A binder for this site on an acylphosphatase from Archaeoglobales faces a mixed chemical problem. A helix rich in acidic side chains lies beside strands that carry both charged and hydrophobic groups, so covering the nonpolar surface also means accommodating the charges around it.

Target sequence: MRVEVYVEGVVQGVGFRYFTQRIAKEIGIKGFVKNLADGRVYIVADGDEEQLDKFLSYIKKGSRSSIVRRVEVREIEESEKFENFNIRF

Starting nanobody (VHH) sequence: QVQLQESGGGLVQAGGSLRLSCAASGNTSGIYYMGWYRQAPGKEREFVAAIWLVGVALYADSVKGRFTISRDNAKNTVYLQMNSLKPEDTAVYYCASGRGRYWGQGTQVTVSS

Residues are numbered sequentially along each chain, without an antibody numbering scheme. All structures and outcomes here are computed, and none has been confirmed by experiment. Each variant is made from the best design so far, initially the starting nanobody, and compared with it.

## V56I in CDR2

The binder's Val56 rests against the target's Lys60 and Val73. For the V56I variant, the predicted strength of binding persists, and the swap is not kept. Isoleucine also reaches the target's Leu56 and Val71, but the binder loses the Tyr32 hydrogen bond to target Glu50 and the packing of Val54 on target Asp53. The gains and losses may cancel.

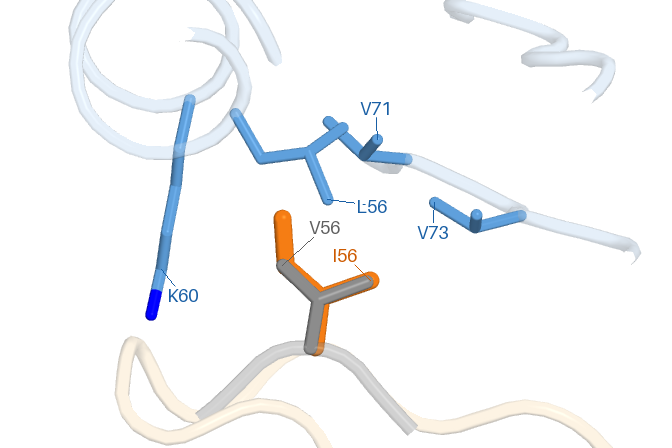
V56I beside target Leu56, Lys60, Val71 and Val73, with the old side chain gray, the new one orange and target residues blue. Here and below, any dashes link polar atoms that lie close in one sampled model; the text follows the consensus of the predictions, so the two can differ.

## Y32M in CDR1

The binder's Tyr32 lies across Glu49, Glu50 and Asp53 of the target helix and hydrogen-bonds to Glu50. When Y32M is introduced, the modelled complex is weaker. Methionine touches the same acidic residues but has no hydroxyl to donate a hydrogen bond, which suggests that covering this patch is not enough.

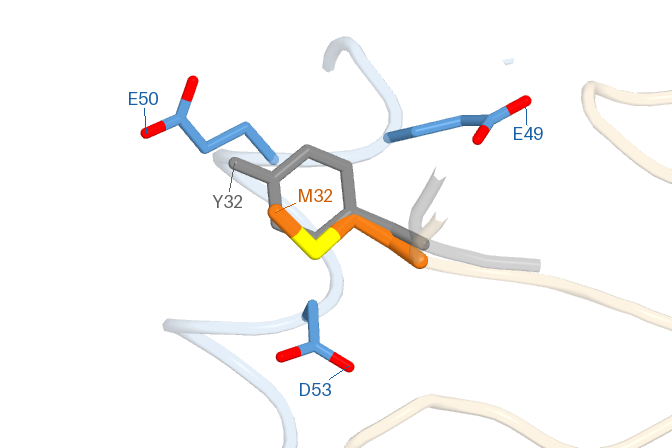
Y32M beside target Glu49, Glu50 and Asp53.

## Y32N in CDR1

Y32N puts a small amide in place of the tyrosine bonded to target Glu50. In silico, affinity declines relative to the best design so far. Asn32 makes a backbone hydrogen bond to target Glu49 and still touches Glu49 and Asp53, but it loses Glu50, and the binder's Val54 stops packing on Asp53. Asparagine is probably too short to stand in for tyrosine.

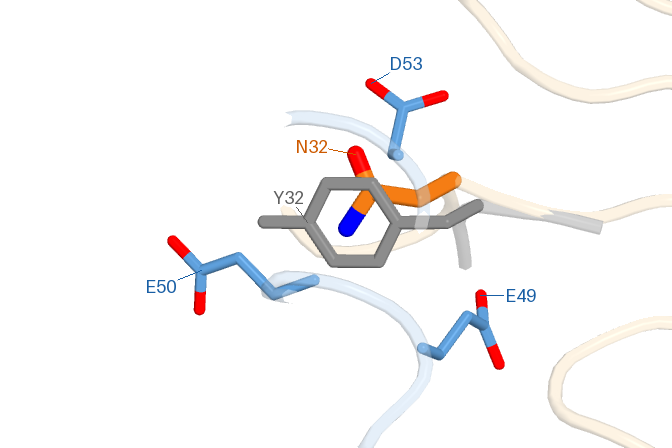
Y32N beside target Glu49, Glu50 and Asp53.

## V54Y in CDR2

The binder's Val54 packs against target Asp53 and Ser57 and forms backbone hydrogen bonds with Asp53 and Lys60. For the V54Y variant, the predicted strength of binding shrinks. No reliable pose emerges, so the new contacts are unknown. A bulky ring may not fit where the loop runs so close to the helix.

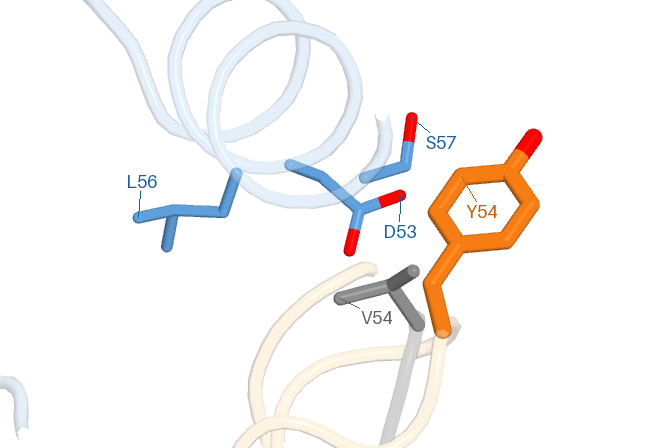
V54Y beside target Asp53, Leu56 and Ser57.

## L58K in CDR2

The binder's Leu58 sits on Val73 and Arg74 of a target strand. When L58K is introduced, the modelled complex is much weaker, and the nanobody cannot be placed with confidence. Lysine would bring a positive charge near the arginine while offering the valine a poorer hydrophobic partner, and either could contribute.

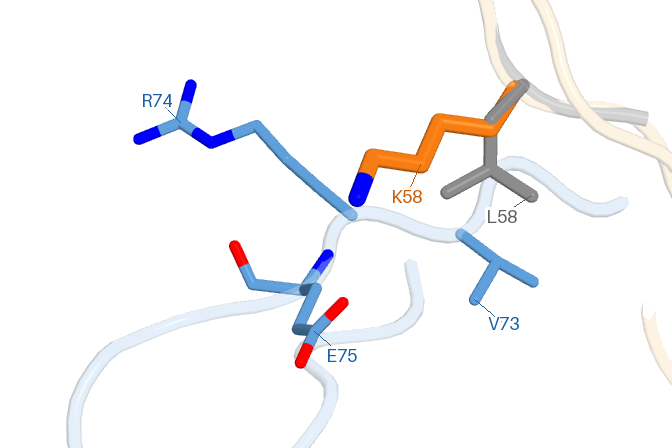
L58K beside target Val73, Arg74 and Glu75.

## W52H in CDR2

The binder's Trp52 contacts the target's Met1, Leu52 and Leu56, along with Glu49 and Asp53. In silico, the affinity of W52H falls far below that of the best design so far, and the binding geometry becomes uncertain. Histidine's small, polar ring is probably a poor match for the methionine and leucines here.

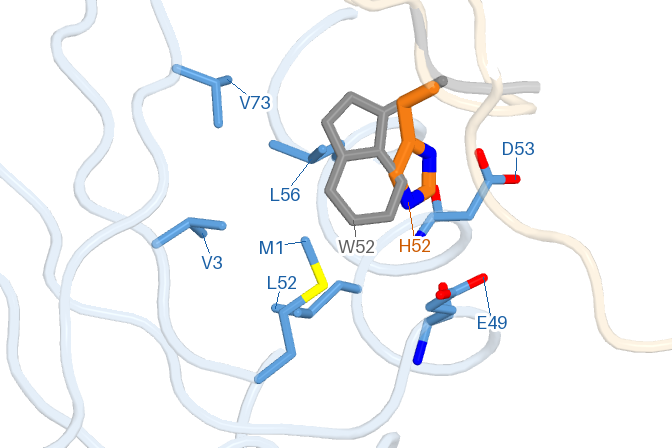
W52H, laid onto the earlier design's pose, with target Met1, Val3, Glu49, Leu52, Asp53, Leu56 and Val73.

## L53N in CDR2

The binder's Leu53 engages the target only through a backbone hydrogen bond to Asp53. For the L53N variant, the predicted strength of binding holds steady, and leucine stays. Asn53 keeps that bond, although neighboring Val54 no longer packs on target Asp53. A main-chain interaction would be expected to depend little on the side chain.

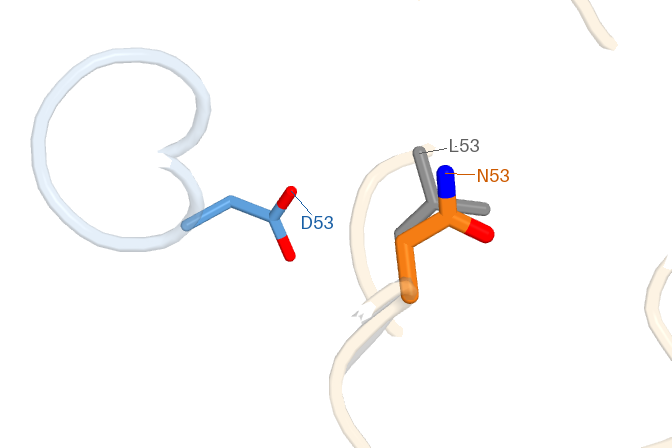
L53N beside target Asp53.

## Y32R in CDR1

Y32R replaces the binder's tyrosine over target Glu49, Glu50 and Asp53 with a positively charged residue. When it is introduced, the modelled complex loosens. Arg32 touches Glu49 and Asp53 and makes a backbone hydrogen bond to Glu49, but it forms no salt bridge and loses Glu50. Opposite charge alone apparently cannot replace a well-positioned ring and hydroxyl.

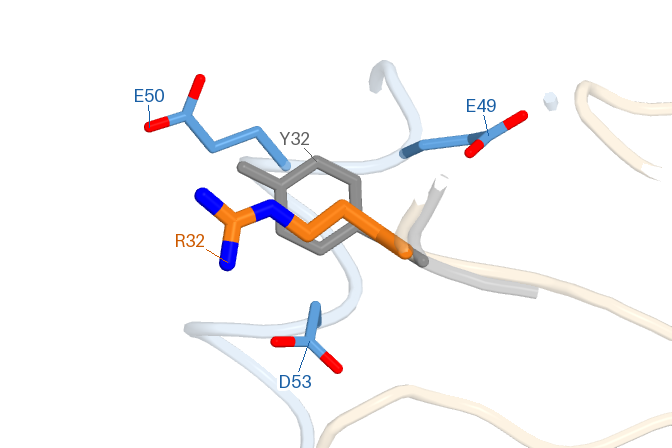
Y32R beside target Glu49, Glu50 and Asp53.

## Y33L in CDR1

The binder's Tyr33 touches only the target's Met1. In silico, the affinity of Y33L improves greatly, and this variant becomes the best design so far. Leu33 keeps Met1 and adds packing and a backbone hydrogen bond to target Glu49, while the binder's Leu58 loses contact with target Arg74. The smaller side chain may let CDR1 settle closer to the helix in this background, though these modest changes do not fully explain so large a gain.

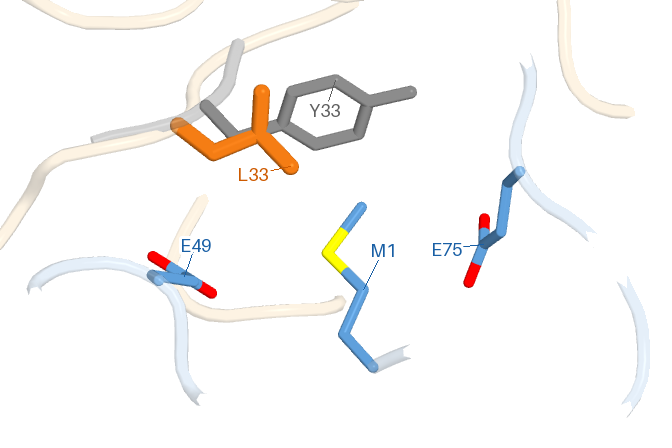
Y33L beside target Met1, Glu49 and Glu75.

## Y32K in CDR1

With Leu33 in place, the binder's Tyr32 still covers the target's acidic patch and bonds to Glu50. For the Y32K variant, the predicted strength of binding drops. Lys32 touches target Glu49, Glu50 and Asp53 and makes a backbone hydrogen bond to Glu49, but the bond to Glu50 is gone. The binder also loses Val54 packing on Asp53 and an Arg99 backbone hydrogen bond to Glu49. As with arginine, a flexible cation seems a poor substitute for the phenol.

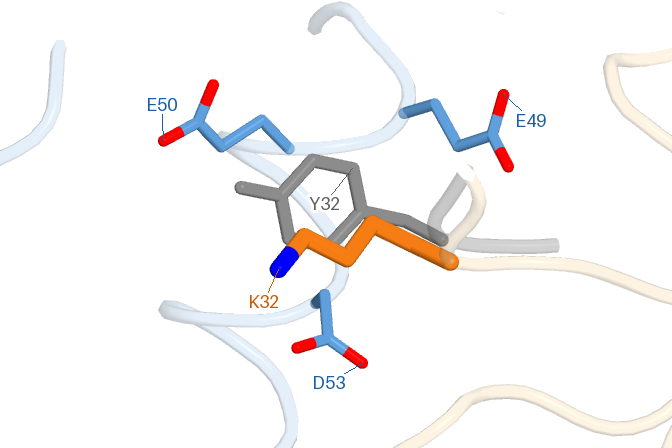
Y32K beside target Glu49, Glu50 and Asp53.

## W52V in CDR2

In the Leu33 design, the binder's Trp52 packs against target Met1, Val3, Leu52, Asp53 and Leu56. When W52V is introduced, the modelled complex is far weaker and has no dependable pose. Valine is hydrophobic but probably too short to span these residues, so size appears to matter along with polarity.

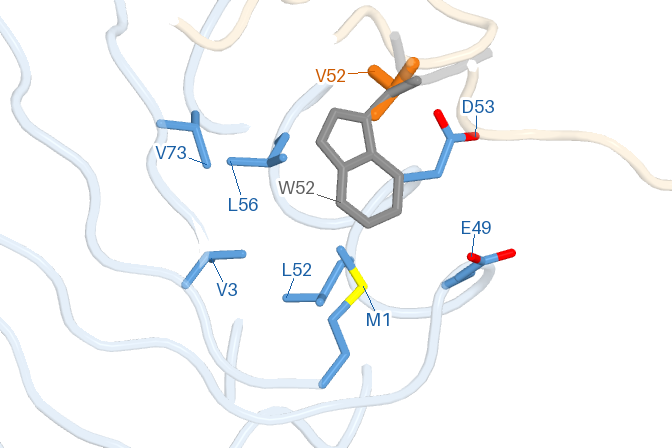
W52V with target Met1, Val3, Glu49, Leu52, Asp53, Leu56 and Val73.

## Y32P in CDR1

Y32P exchanges the binder's tyrosine on target Glu49, Glu50 and Asp53 for proline. In silico, affinity declines against the best design so far. Pro32 touches both glutamates but loses Asp53 and the hydrogen bond to Glu50. The binder's Lys64 is no longer close to the like-charged target Arg74, but any relief seems too small to offset those losses.

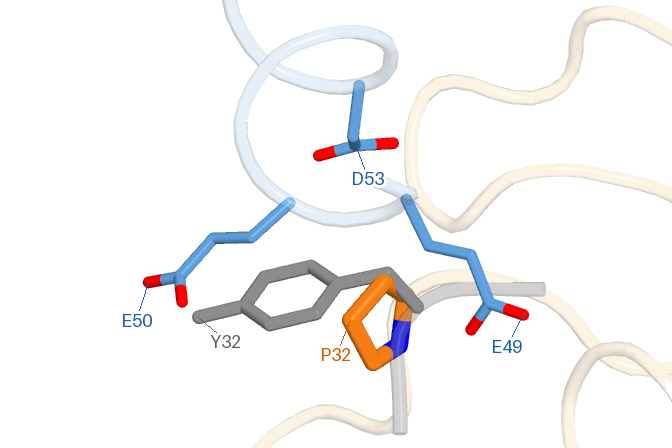
Y32P beside target Glu49, Glu50 and Asp53.

## G98N in CDR3

The binder's Gly98 only grazes target Glu49. For the G98N variant, the predicted strength of binding is essentially unchanged, and glycine is retained. Asn98 packs on Glu49, but the binder's adjacent Arg99 gives up its backbone hydrogen bond to that residue, so one interaction may simply be traded for another.

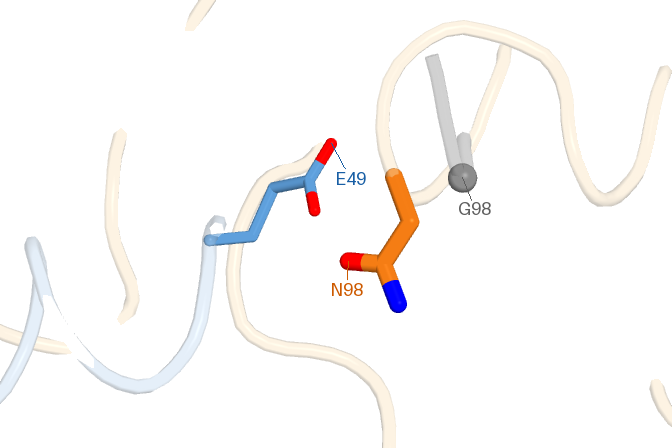
G98N beside target Glu49.

## W52F in CDR2

W52F places a smaller aromatic ring where the binder's tryptophan meets target Met1, Val3, Leu52, Asp53 and Leu56. When it is introduced, the modelled complex is tighter, and Y33L/W52F becomes the best design so far. Phe52 keeps these contacts except for Val3, and the binder's Leu58 gains packing on target Arg74 and Glu75. Phenylalanine plausibly supplies the nonpolar surface that histidine and valine lack, while being compact enough to let CDR2 lie closer to the strand.

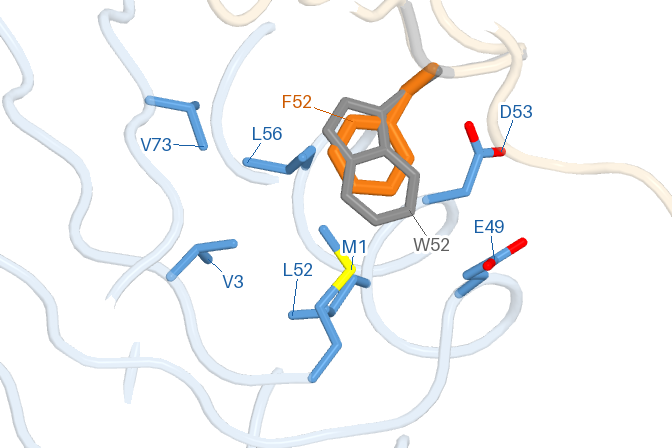
W52F with target Met1, Val3, Glu49, Leu52, Asp53, Leu56 and Val73.

## L53F in CDR2

The binder's Leu53 still contributes only its backbone hydrogen bond to target Asp53. In silico, the affinity of L53F is on par with the best design so far, and the swap is set aside. Phe53 keeps the bond and adds no packing. The binder's Leu33 regains a backbone hydrogen bond to target Glu49, absent from Y33L/W52F, with no evident benefit. As with asparagine, the side chain at position 53 seems to matter little.

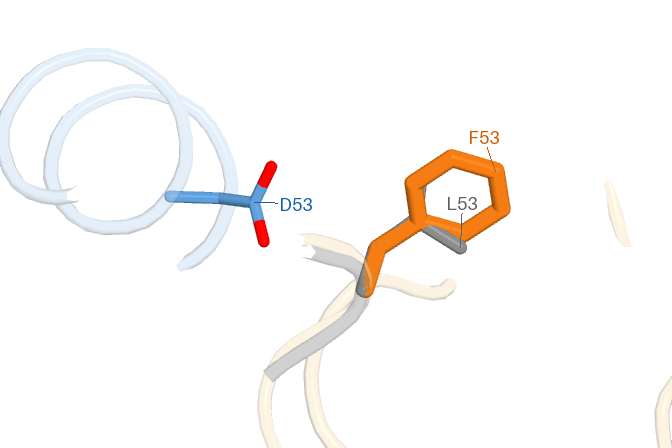
L53F beside target Asp53.

## Y32S in CDR1

Y32S keeps a hydroxyl but removes the ring that lies over target Glu49, Glu50 and Asp53. For this variant, the predicted strength of binding decreases. Ser32 hydrogen-bonds to Asp53 and to the backbone of Glu49 and packs on both, yet it does not reach Glu50. Every replacement for Tyr32 loses the hydrogen bond to Glu50, which suggests that the ring matters partly by holding the hydroxyl at the necessary distance.

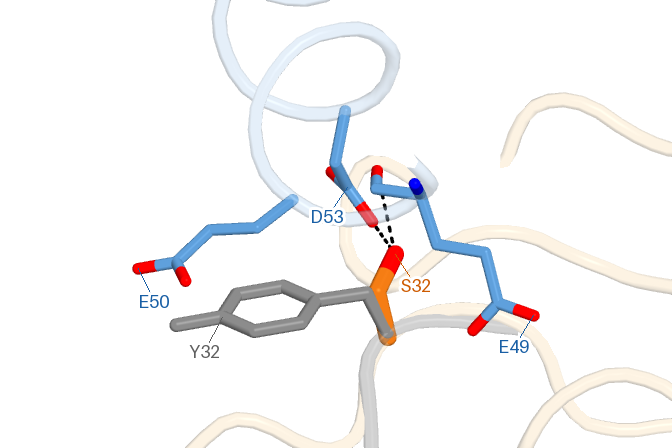
Y32S beside target Glu49, Glu50 and Asp53.

## F52D in CDR2

The binder's Phe52 sits against target Met1, Leu52, Asp53 and Leu56. When F52D is introduced, the modelled complex is much weaker, and no trustworthy arrangement is found. Aspartate would remove the ring and put a negative charge among hydrophobic residues and near target Asp53, both probably costly.

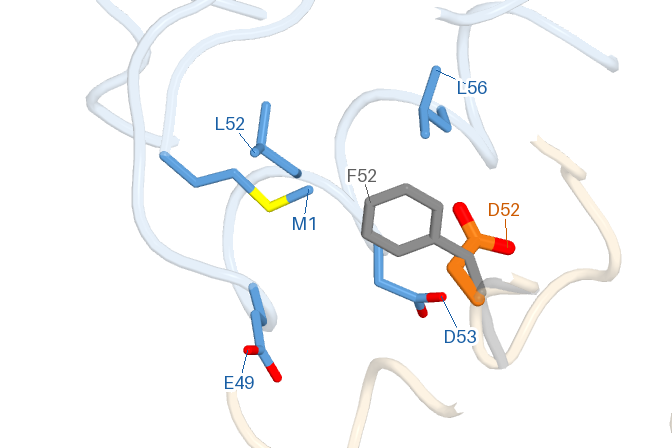
F52D, laid onto the earlier design's pose, with target Met1, Glu49, Leu52, Asp53 and Leu56.

## L33Y in CDR1

The binder's Leu33 packs on target Met1 and Glu49, and L33Y restores the original tyrosine, now alongside Phe52. In silico, affinity is comparable to that of the best design so far, and leucine is kept. Tyr33 here touches both Met1 and Glu49. Leucine's large predicted advantage alongside Trp52 thus appears to depend on context, perhaps because shrinking either residue lets position 33 reach Glu49.

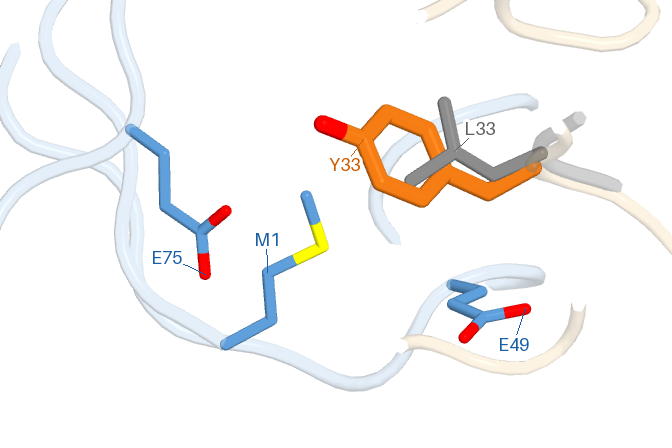
L33Y beside target Met1, Glu49 and Glu75.

## Final design and site preferences

The best design overall is Y33L/W52F, which has a confidently modelled interface and far stronger predicted binding than the starting nanobody.

Final sequence: QVQLQESGGGLVQAGGSLRLSCAASGNTSGIYLMGWYRQAPGKEREFVAAIFLVGVALYADSVKGRFTISRDNAKNTVYLQMNSLKPEDTAVYYCASGRGRYWGQGTQVTVSS

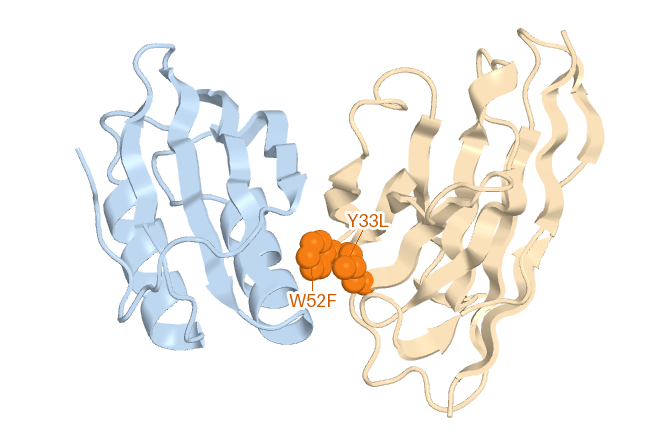
The whole final complex, with the target pale blue, the binder pale orange and the side chains that differ from the start as orange spheres.

The predictions favor a nonpolar aromatic ring at binder position 52, against the target's Met1, Leu52 and Leu56, with phenylalanine ahead of tryptophan. At binder position 32 they favor tyrosine, which covers the acidic helix and hydrogen-bonds to target Glu50. Leucine is preferred at position 33 alongside Trp52, but tyrosine does about as well alongside Phe52.

The rest of CDR2 holds the helix through backbone hydrogen bonds at positions 53 and 54 and meets target Val73 through aliphatic side chains at 56 and 58. Positions 53, 56 and 98 tolerate the swaps tried without a predicted gain. The binder's Lys64 and Arg99 form salt bridges with target Glu72 and Glu75, respectively, although no variant tests their importance.

The predictions argue most strongly against small or polar residues at binder position 52 and lysine at 58. They also disfavor a bulky tyrosine at 54 and every tested replacement of Tyr32, including the positively charged residues that the acidic surface might seem to invite.